User: The target is a DUF2442 domain-containing protein from Cytophagales, possibly just one domain of it, and the binder is a nanobody.

Target sequence: MKYERIPHITQILKVEPFKVTCLWNTGEVRVKEFEEDLKQWKADDYEMLLSLIDYDTFRYVSVGETGTLQWVNVPVTFTFDGETRTEPLDLDPIVLYETSKPLSAYRLVPVEEAA

Starting nanobody: QVQLVESGGGLVQAGGSLRLSCTASGRSLDNYAMAWFRQAPGKEREFLATVFWSTGKTYYMDSVKGRFTISRDKGKNTVYLQMDSLKPEDTAVYYCTASSGYAGGYKYWGQGTQVTVSS

In silico complex, binder last:
Amino acid sequence: MKYERIPHITQILKVEPFKVTCLWNTGEVRVKEFEEDLKQWKADDYEMLLSLIDYDTFRYVSVGETGTLQWVNVPVTFTFDGETRTEPLDLDPIVLYETSKPLSAYRLVPVEEAA
Amino acid sequence: QVQLVESGGGLVQAGGSLRLSCTASGRSLDNYAMAWFRQAPGKEREFLATVFWSTGKTYYMDSVKGRFTISRDKGKNTVYLQMDSLKPEDTAVYYCTASSGYAGGYKYWGQGTQVTVSS
């Protein structure tokens, strides 16, 4: 879908209650927290996405073919050209990248312990 | 839930410039990526550029980098595509779109705005 220098996830490193740590094609490790996204999706009436509130659903996240996060266990339905299709939920990688934070934002760097 | 209206298309000579606008309504765009696509007759829809609304960070396809500039004006809820050094192969219908993280939000079609570049 995006064909040029767009950020893409290469690997999921860790899944925790409502956060996913990912390695990106930029070489960065970034953490995506979903609490604000769930609130925004509720406000946007994306009711099929609210199934992700259940961690037993959320934890089965994977990397899709487009280099983004997907949930094959969360089907979403849309209509195109008069035909209804159901596909796994997947996310926009640019929004994921821009709303994630570098891993370094989540830990204290020891000042004089690393000799 | 976001309504998008494109404008600013028209006829322009090769080498000329044109500025497209896309006005959004309905809700805050703080966590949205706004993007421009185009579709020439008989061709598949082509992604061009995107801007992340809250930070203004931009990404471009190499085919348009340096010629096209995406930007946004938060006060007017508007995203722009400034197109310079236009070529006849830029002739297409131009569409804007928005996504709040769900990739399906990039898949809808609006009416678009026609850009025609004469040689």

How does this design sit on the target?

Advisor: All structures and binding effects here are computed predictions, not laboratory measurements. Numbering runs sequentially along each chain, without an antibody scheme.

The binder's CDR2 lies against a target helix: T50 touches I94, F52 rests on V95, E98 and T99, and K57 and Y59 meet E98. In CDR3, the backbones of G101 and A103 hydrogen-bond to the target backbone at D92 and D90, while Y102 sits among the target's Y46, M48, L49, V76 and L89. CDR1's R27 forms a salt bridge with target D44, and framework residues F47 and W109 cover target I6 and F80.

User: What does S99→W do in the binder's CDR3?

Advisor: Predicted binding is weaker. S99 only grazes the target's D92 and V95, and with tryptophan the model finds no reliable placement for the nanobody. There may be too little room for an indole ring.

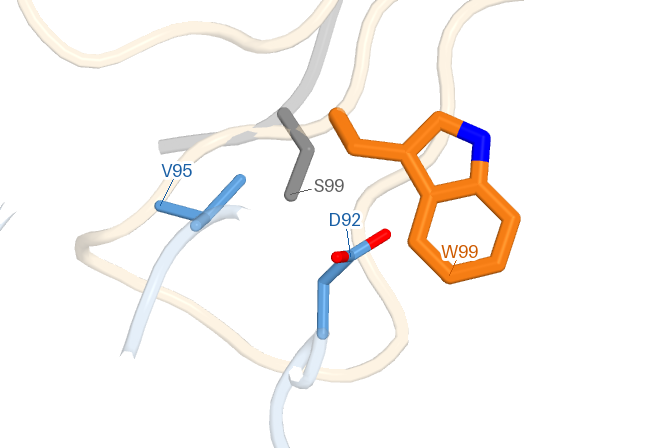
S99→W near target D92 and V95, with the old side chain gray, the new one orange and target residues blue. Throughout, dashed lines are the polar contacts of just the one model drawn; the description keeps to bonds found in a majority of the models.

User: What about Y59→L in CDR2?

Advisor: This candidate is a much poorer predicted binder. Y59 lies against the target's I6, P7, I94 and E98 and hydrogen-bonds to E98. Leucine keeps the hydrophobicity but lacks the ring and hydroxyl, which may explain why no dependable complex emerges.

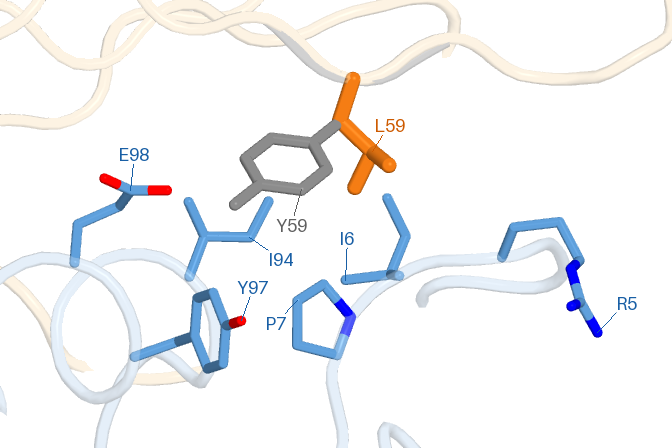
Y59→L overlaid on the earlier pose, near target I6, P7, I94 and E98.

User: And F52→W together with A103→V?

Advisor: The pair is predicted to be severely damaging. F52 covers the target helix, and A103 nestles against target D90, L91 and D92. Both replacements are bulkier and could crowd these sites, but the resulting pose is too uncertain to show, and neither can be blamed alone.

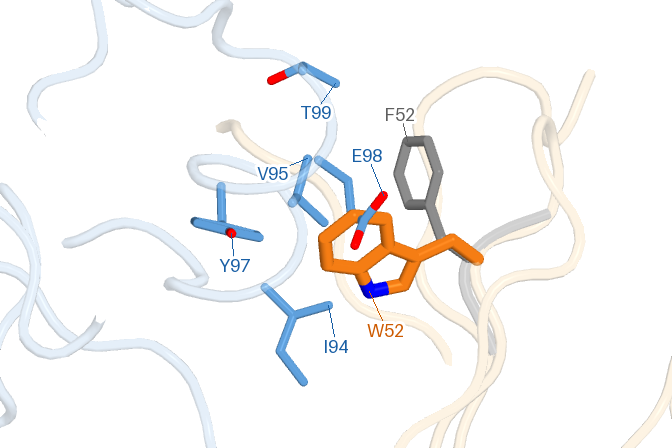
F52→W overlaid on the earlier pose, near target V95, E98 and T99.

User: How does Y59→M fare?

Advisor: The predicted effect is negative, though less so than with leucine. The binding geometry is again uncertain. Flexible methionine might adapt to the target surface around I6 and I94, but it cannot reproduce tyrosine's flat face or its hydroxyl bond to E98.

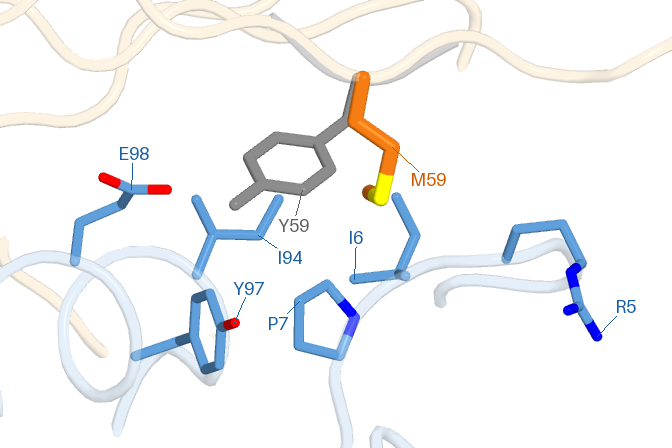
Y59→M overlaid on the earlier pose, near target I6, P7, I94 and E98.

User: What happens with T50→M in CDR2?

Advisor: It is predicted to bind more weakly. The short threonine already reaches the target's I94, and methionine yields no trustworthy arrangement. A longer side chain may hold the helix away.

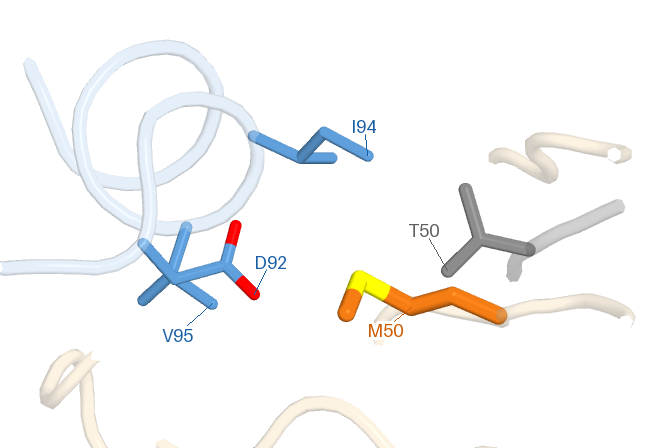
T50→M near target D92, I94 and V95.

User: What about K57→Y in CDR2 with S100→L in CDR3?

Advisor: Predicted binding is far weaker, and the model cannot settle on a pose. K57 lies against target E98, while S100 hydrogen-bonds to target D44 and, through its backbone, to W41. The substitutions remove a positive charge beside one acid and put a hydrocarbon beside another; either could be responsible.

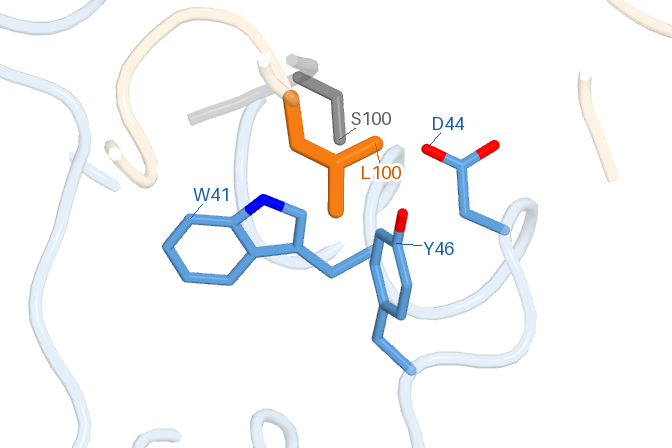
S100→L overlaid on the earlier pose, near target W41, D44 and Y46.

User: And T50→L?

Advisor: This is a poorer predicted binder. Leucine seems a natural partner for the target's I94, yet threonine's contact gives way to an uncertain complex. Together with methionine, this suggests that extra bulk fits badly here, or that threonine's hydroxyl or branching matters.

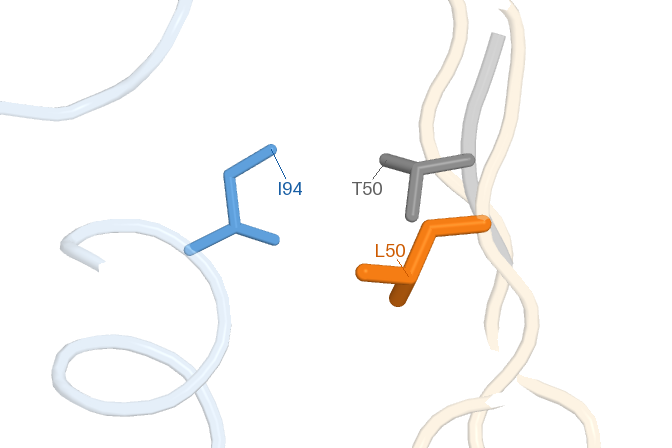
T50→L beside target I94.

User: What does S100→N do?

Advisor: It is predicted to be tolerated, with essentially no change, so the starting design remains the current lead. Serine's hydrogen bonds to target W41 and D44 disappear, and asparagine merely brushes Y46 and V95. Those bonds therefore seem dispensable.

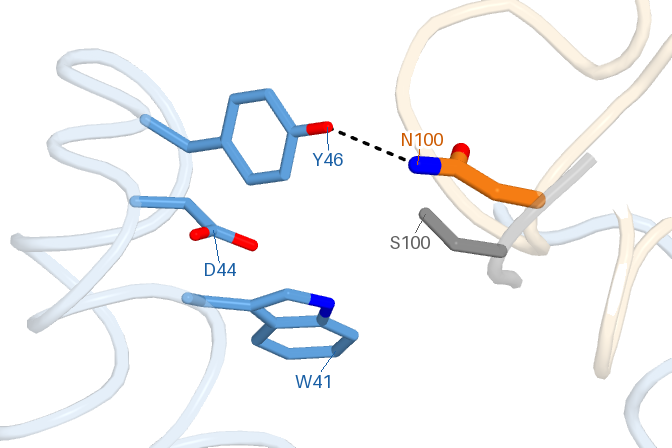
S100→N near target W41, D44 and Y46.

User: How about Y59→N with G101→A?

Advisor: The predicted effect is strongly negative, with no credible placement. Asparagine is too short to span Y59's contacts from target I6 to E98. Alanine adds a methyl where G101's backbone bonds to target D92. Other Y59 replacements are already unfavorable, so this says little about alanine itself.

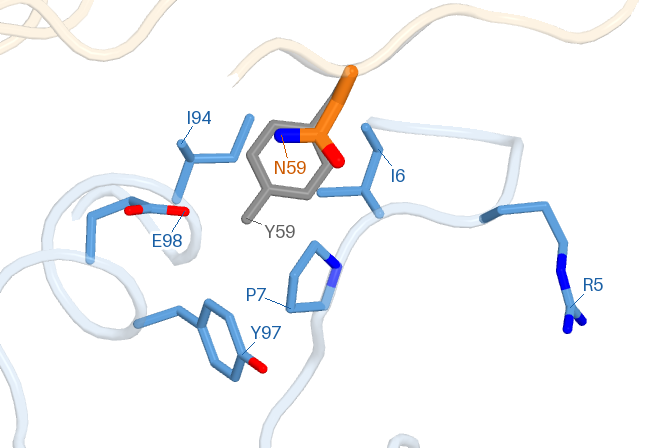
Y59→N overlaid on the earlier pose, near target I6, P7, I94 and E98.

User: What about N31→Y in CDR1 plus S99→G?

Advisor: The candidate is predicted to bind much more weakly. N31 only skims target V95 and T99, and S99 skims D92 and V95, so these light contacts do not explain the result. With the new pose unresolved, added bulk and a looser CDR3 are both just possibilities.

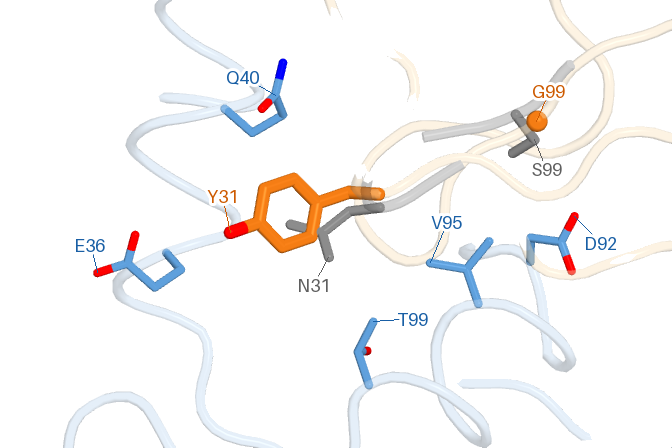
N31→Y and S99→G overlaid on the earlier pose, near target D92, V95 and T99.

User: And S100→D?

Advisor: It is predicted to be advantageous and becomes the current lead. In place of serine's bonds to target W41 and D44, aspartate lies against Y46 and hydrogen-bonds to it, despite the like charge of D44 nearby.

Elsewhere, binder A33 reaches target I94, M61 reaches I6, and S99 bonds to D92, while Y102 leaves V76 and Y106 loses its bond to D92. Since similarly sized asparagine changes little, the carboxylate may help reseat the loop.

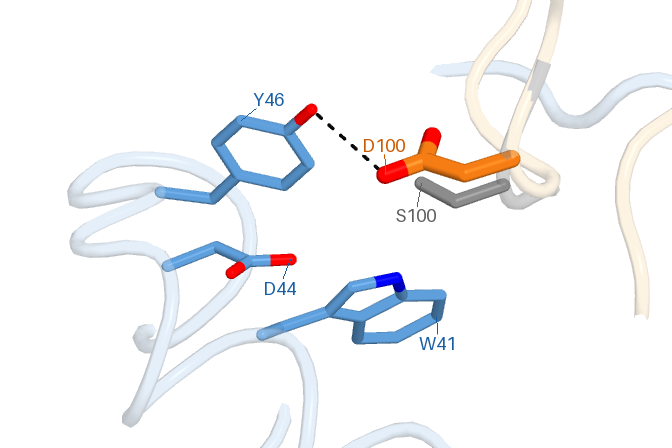
S100→D near target W41, D44 and Y46.

User: On that lead, what do Y102→T and A103→V do in CDR3?

Advisor: Together they make a poorer predicted binder. Threonine keeps Y102's contact with target L49 and adds W41. Valine moves toward V76 and F78, giving up alanine's contacts with L91 and D92 and its backbone bond to D90. Binder M61 also leaves target I6, and a salt bridge from K107 to target D92 breaks. Losing the backbone bond may matter, but the substitutions cannot be separated.

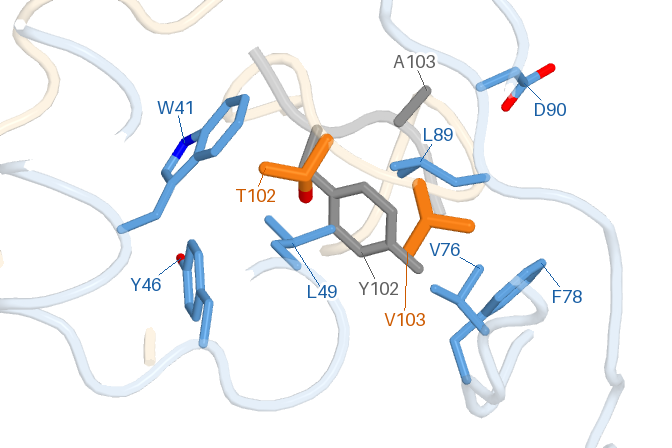
Y102→T and A103→V near target W41, L49, V76, F78 and D90.

User: What about Y102→R?

Advisor: Predicted binding is much weaker. Tyrosine rests on the target's L49, whereas arginine produces no convincing complex. Although the target has acidic residues nearby, this particular spot is largely hydrophobic and probably accommodates a charge poorly.

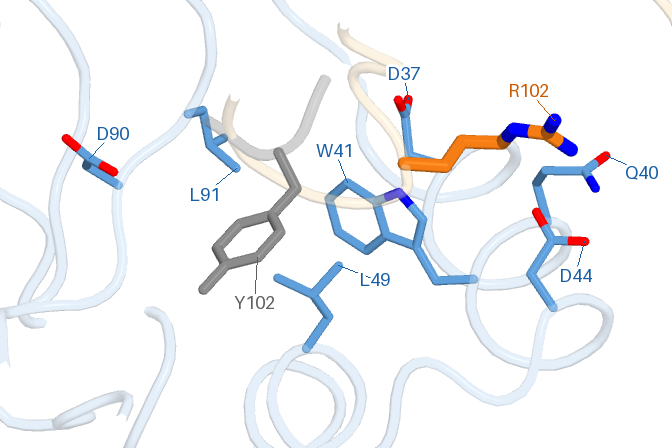
Y102→R overlaid on the earlier pose, near target D37, W41, D44 and L49.

User: How does K57→N fare?

Advisor: This is a better predicted binder, and the current lead now carries it along with S100→D. Lysine lies against target E98 without a salt bridge; asparagine keeps the contact and adds a hydrogen bond. Binder T55 also bonds to E98, although Y59 loses I6. A short, well-placed donor seems to suit this glutamate better than a long, mobile cation.

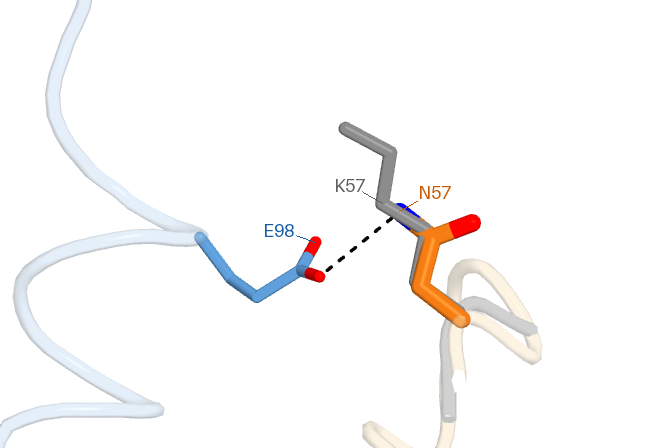
K57→N beside target E98.

User: What happens with Y102→L and G104→A?

Advisor: The candidate is predicted to bind far more tightly, and both substitutions join the current lead. In the previous lead, Y102 has shifted to touch target W41 and D37, hydrogen-bonding to the latter. Leucine instead settles among W41, Y46 and L49. G104 barely reaches target L89 and D90, whereas A104 makes a backbone hydrogen bond to D90.

Binder A103 gains contact with target D90 and L91, though S99 loses its bond to D92 and D100 comes close to the like-charged D44. A snugger hydrophobic fit and a stiffer loop are both plausible, but neither substitution is tested alone.

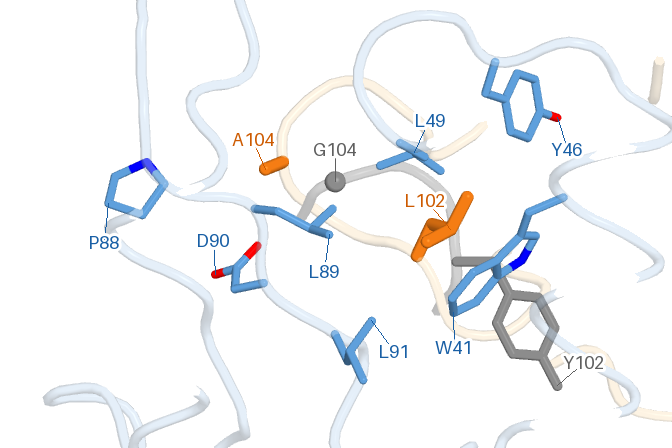
Y102→L and G104→A near target W41, Y46, L49 and D90.

User: And F52→K?

Advisor: It is predicted to be very damaging, leaving the pose in doubt. F52 covers the target's V95 and E98. Lysine could in principle pair with E98, but the ring's broad nonpolar surface over V95 is probably worth more.

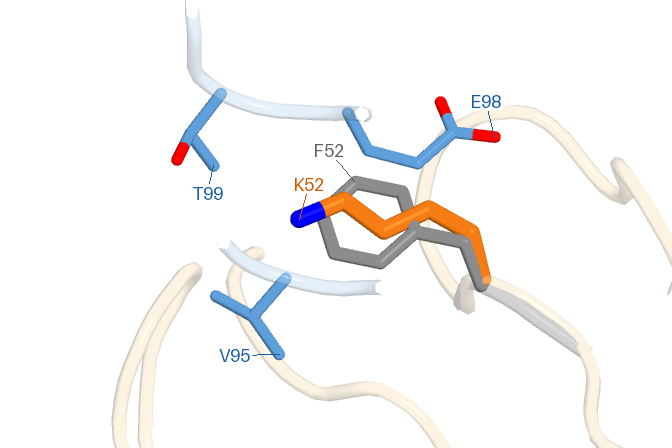
F52→K overlaid on the earlier pose, near target V95, E98 and T99.

User: What does L102→F do?

Advisor: The predicted effect is negative. Phenylalanine keeps target L49 and reaches L89, but gives up leucine's contacts with W41 and Y46. Binder Y106 loses target V76 and L89, while D100 regains a hydrogen bond to Y46. The larger ring appears to intrude on Y106's space, so shape seems to count as well as hydrophobicity.

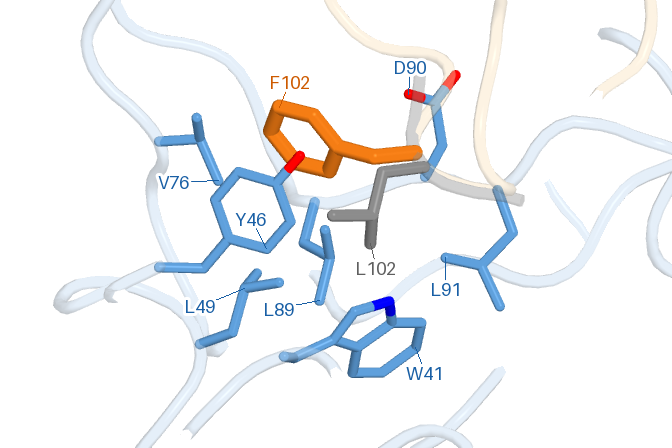
L102→F near target W41, Y46, L49 and L89.

User: How about Y106→D in CDR3?

Advisor: Predicted binding is weaker. In the current lead, Y106 lies across the target's Y46, L49, V76 and L89. Aspartate hardly reaches V76, presumably leaving this hydrophobic patch uncovered and setting a charge beside it.

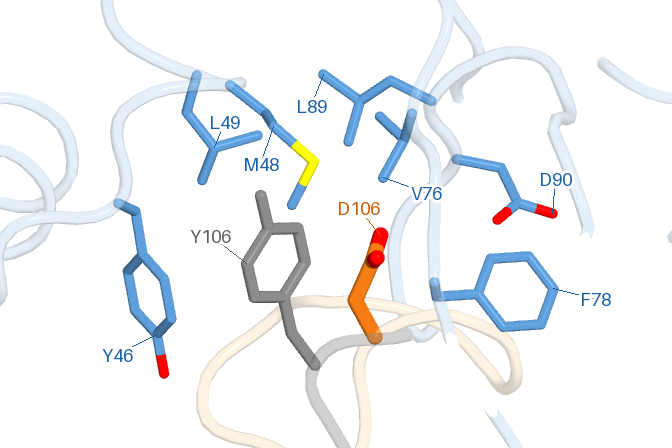
Y106→D near target Y46, L49, V76 and L89.

User: And G101→K?

Advisor: This is a far poorer predicted binder. Lysine touches target D37, W41 and V95 and forms a salt bridge with D37, but glycine's backbone bond to D92 is gone. Binder S99 regains a bond to D92, while A103 loses target L91 and Y106 loses L89. The long side chain probably pushes the loop out of position, at a cost the salt bridge cannot repay.

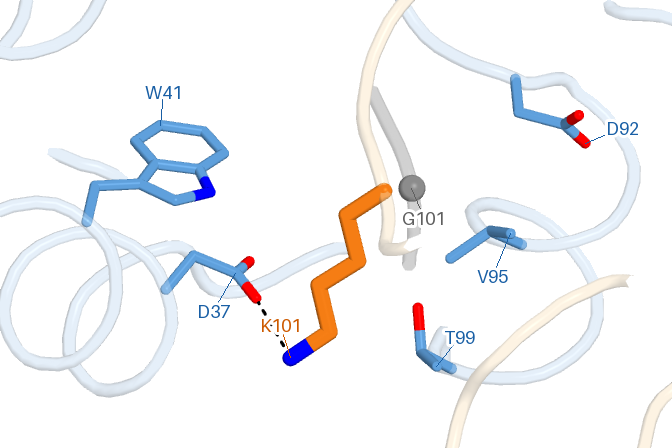
G101→K near target D37, W41, D92 and V95.

User: Which design comes out best overall?

Advisor: The one carrying K57→N, S100→D, Y102→L and G104→A. Its predicted binding is far stronger than the starting design's, and its interface is modelled with confidence.

Final nanobody: QVQLVESGGGLVQAGGSLRLSCTASGRSLDNYAMAWFRQAPGKEREFLATVFWSTGNTYYMDSVKGRFTISRDKGKNTVYLQMDSLKPEDTAVYYCTASDGLAAGYKYWGQGTQVTVSS

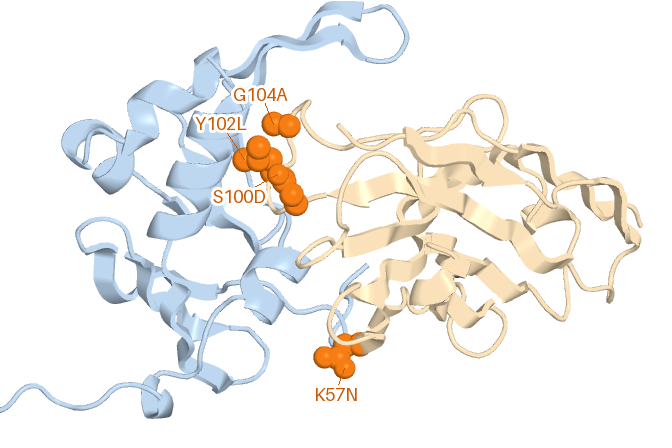
The final complex, with the target pale blue, the binder pale orange and side chains that differ from the start as orange spheres.

User: So what does this target want from a binder?

Advisor: The predictions favor a CDR3 whose backbone lies close against target D90 to D92, with glycine at binder position 101 and alanines at 103 and 104. Beside that stretch, the target's W41, Y46, L49, V76 and L89 are well covered by a compact leucine at 102 and a tyrosine at 106. Aspartate is preferred at 100, although the final contacts do not show why.

Along the target helix at I94, V95 and E98, they favor a small threonine at 50, aromatic F52 and Y59, and short hydrogen-bond donors for E98, such as N57 and T55. Around the edges, binder R27 and R45 pair with target D44 and D81, F47 and M61 cover I6, and W109 covers F80, though no candidate tests these positions.

They disfavor extra bulk at 50 and 99, loss of the rings at 52, 59 or 106, and charges facing the hydrophobic patch. Despite the target's many acidic residues, lysine at 52 or 101 and arginine at 102 all weaken predicted binding greatly: close packing and backbone hydrogen bonds appear to matter more than added charge pairs.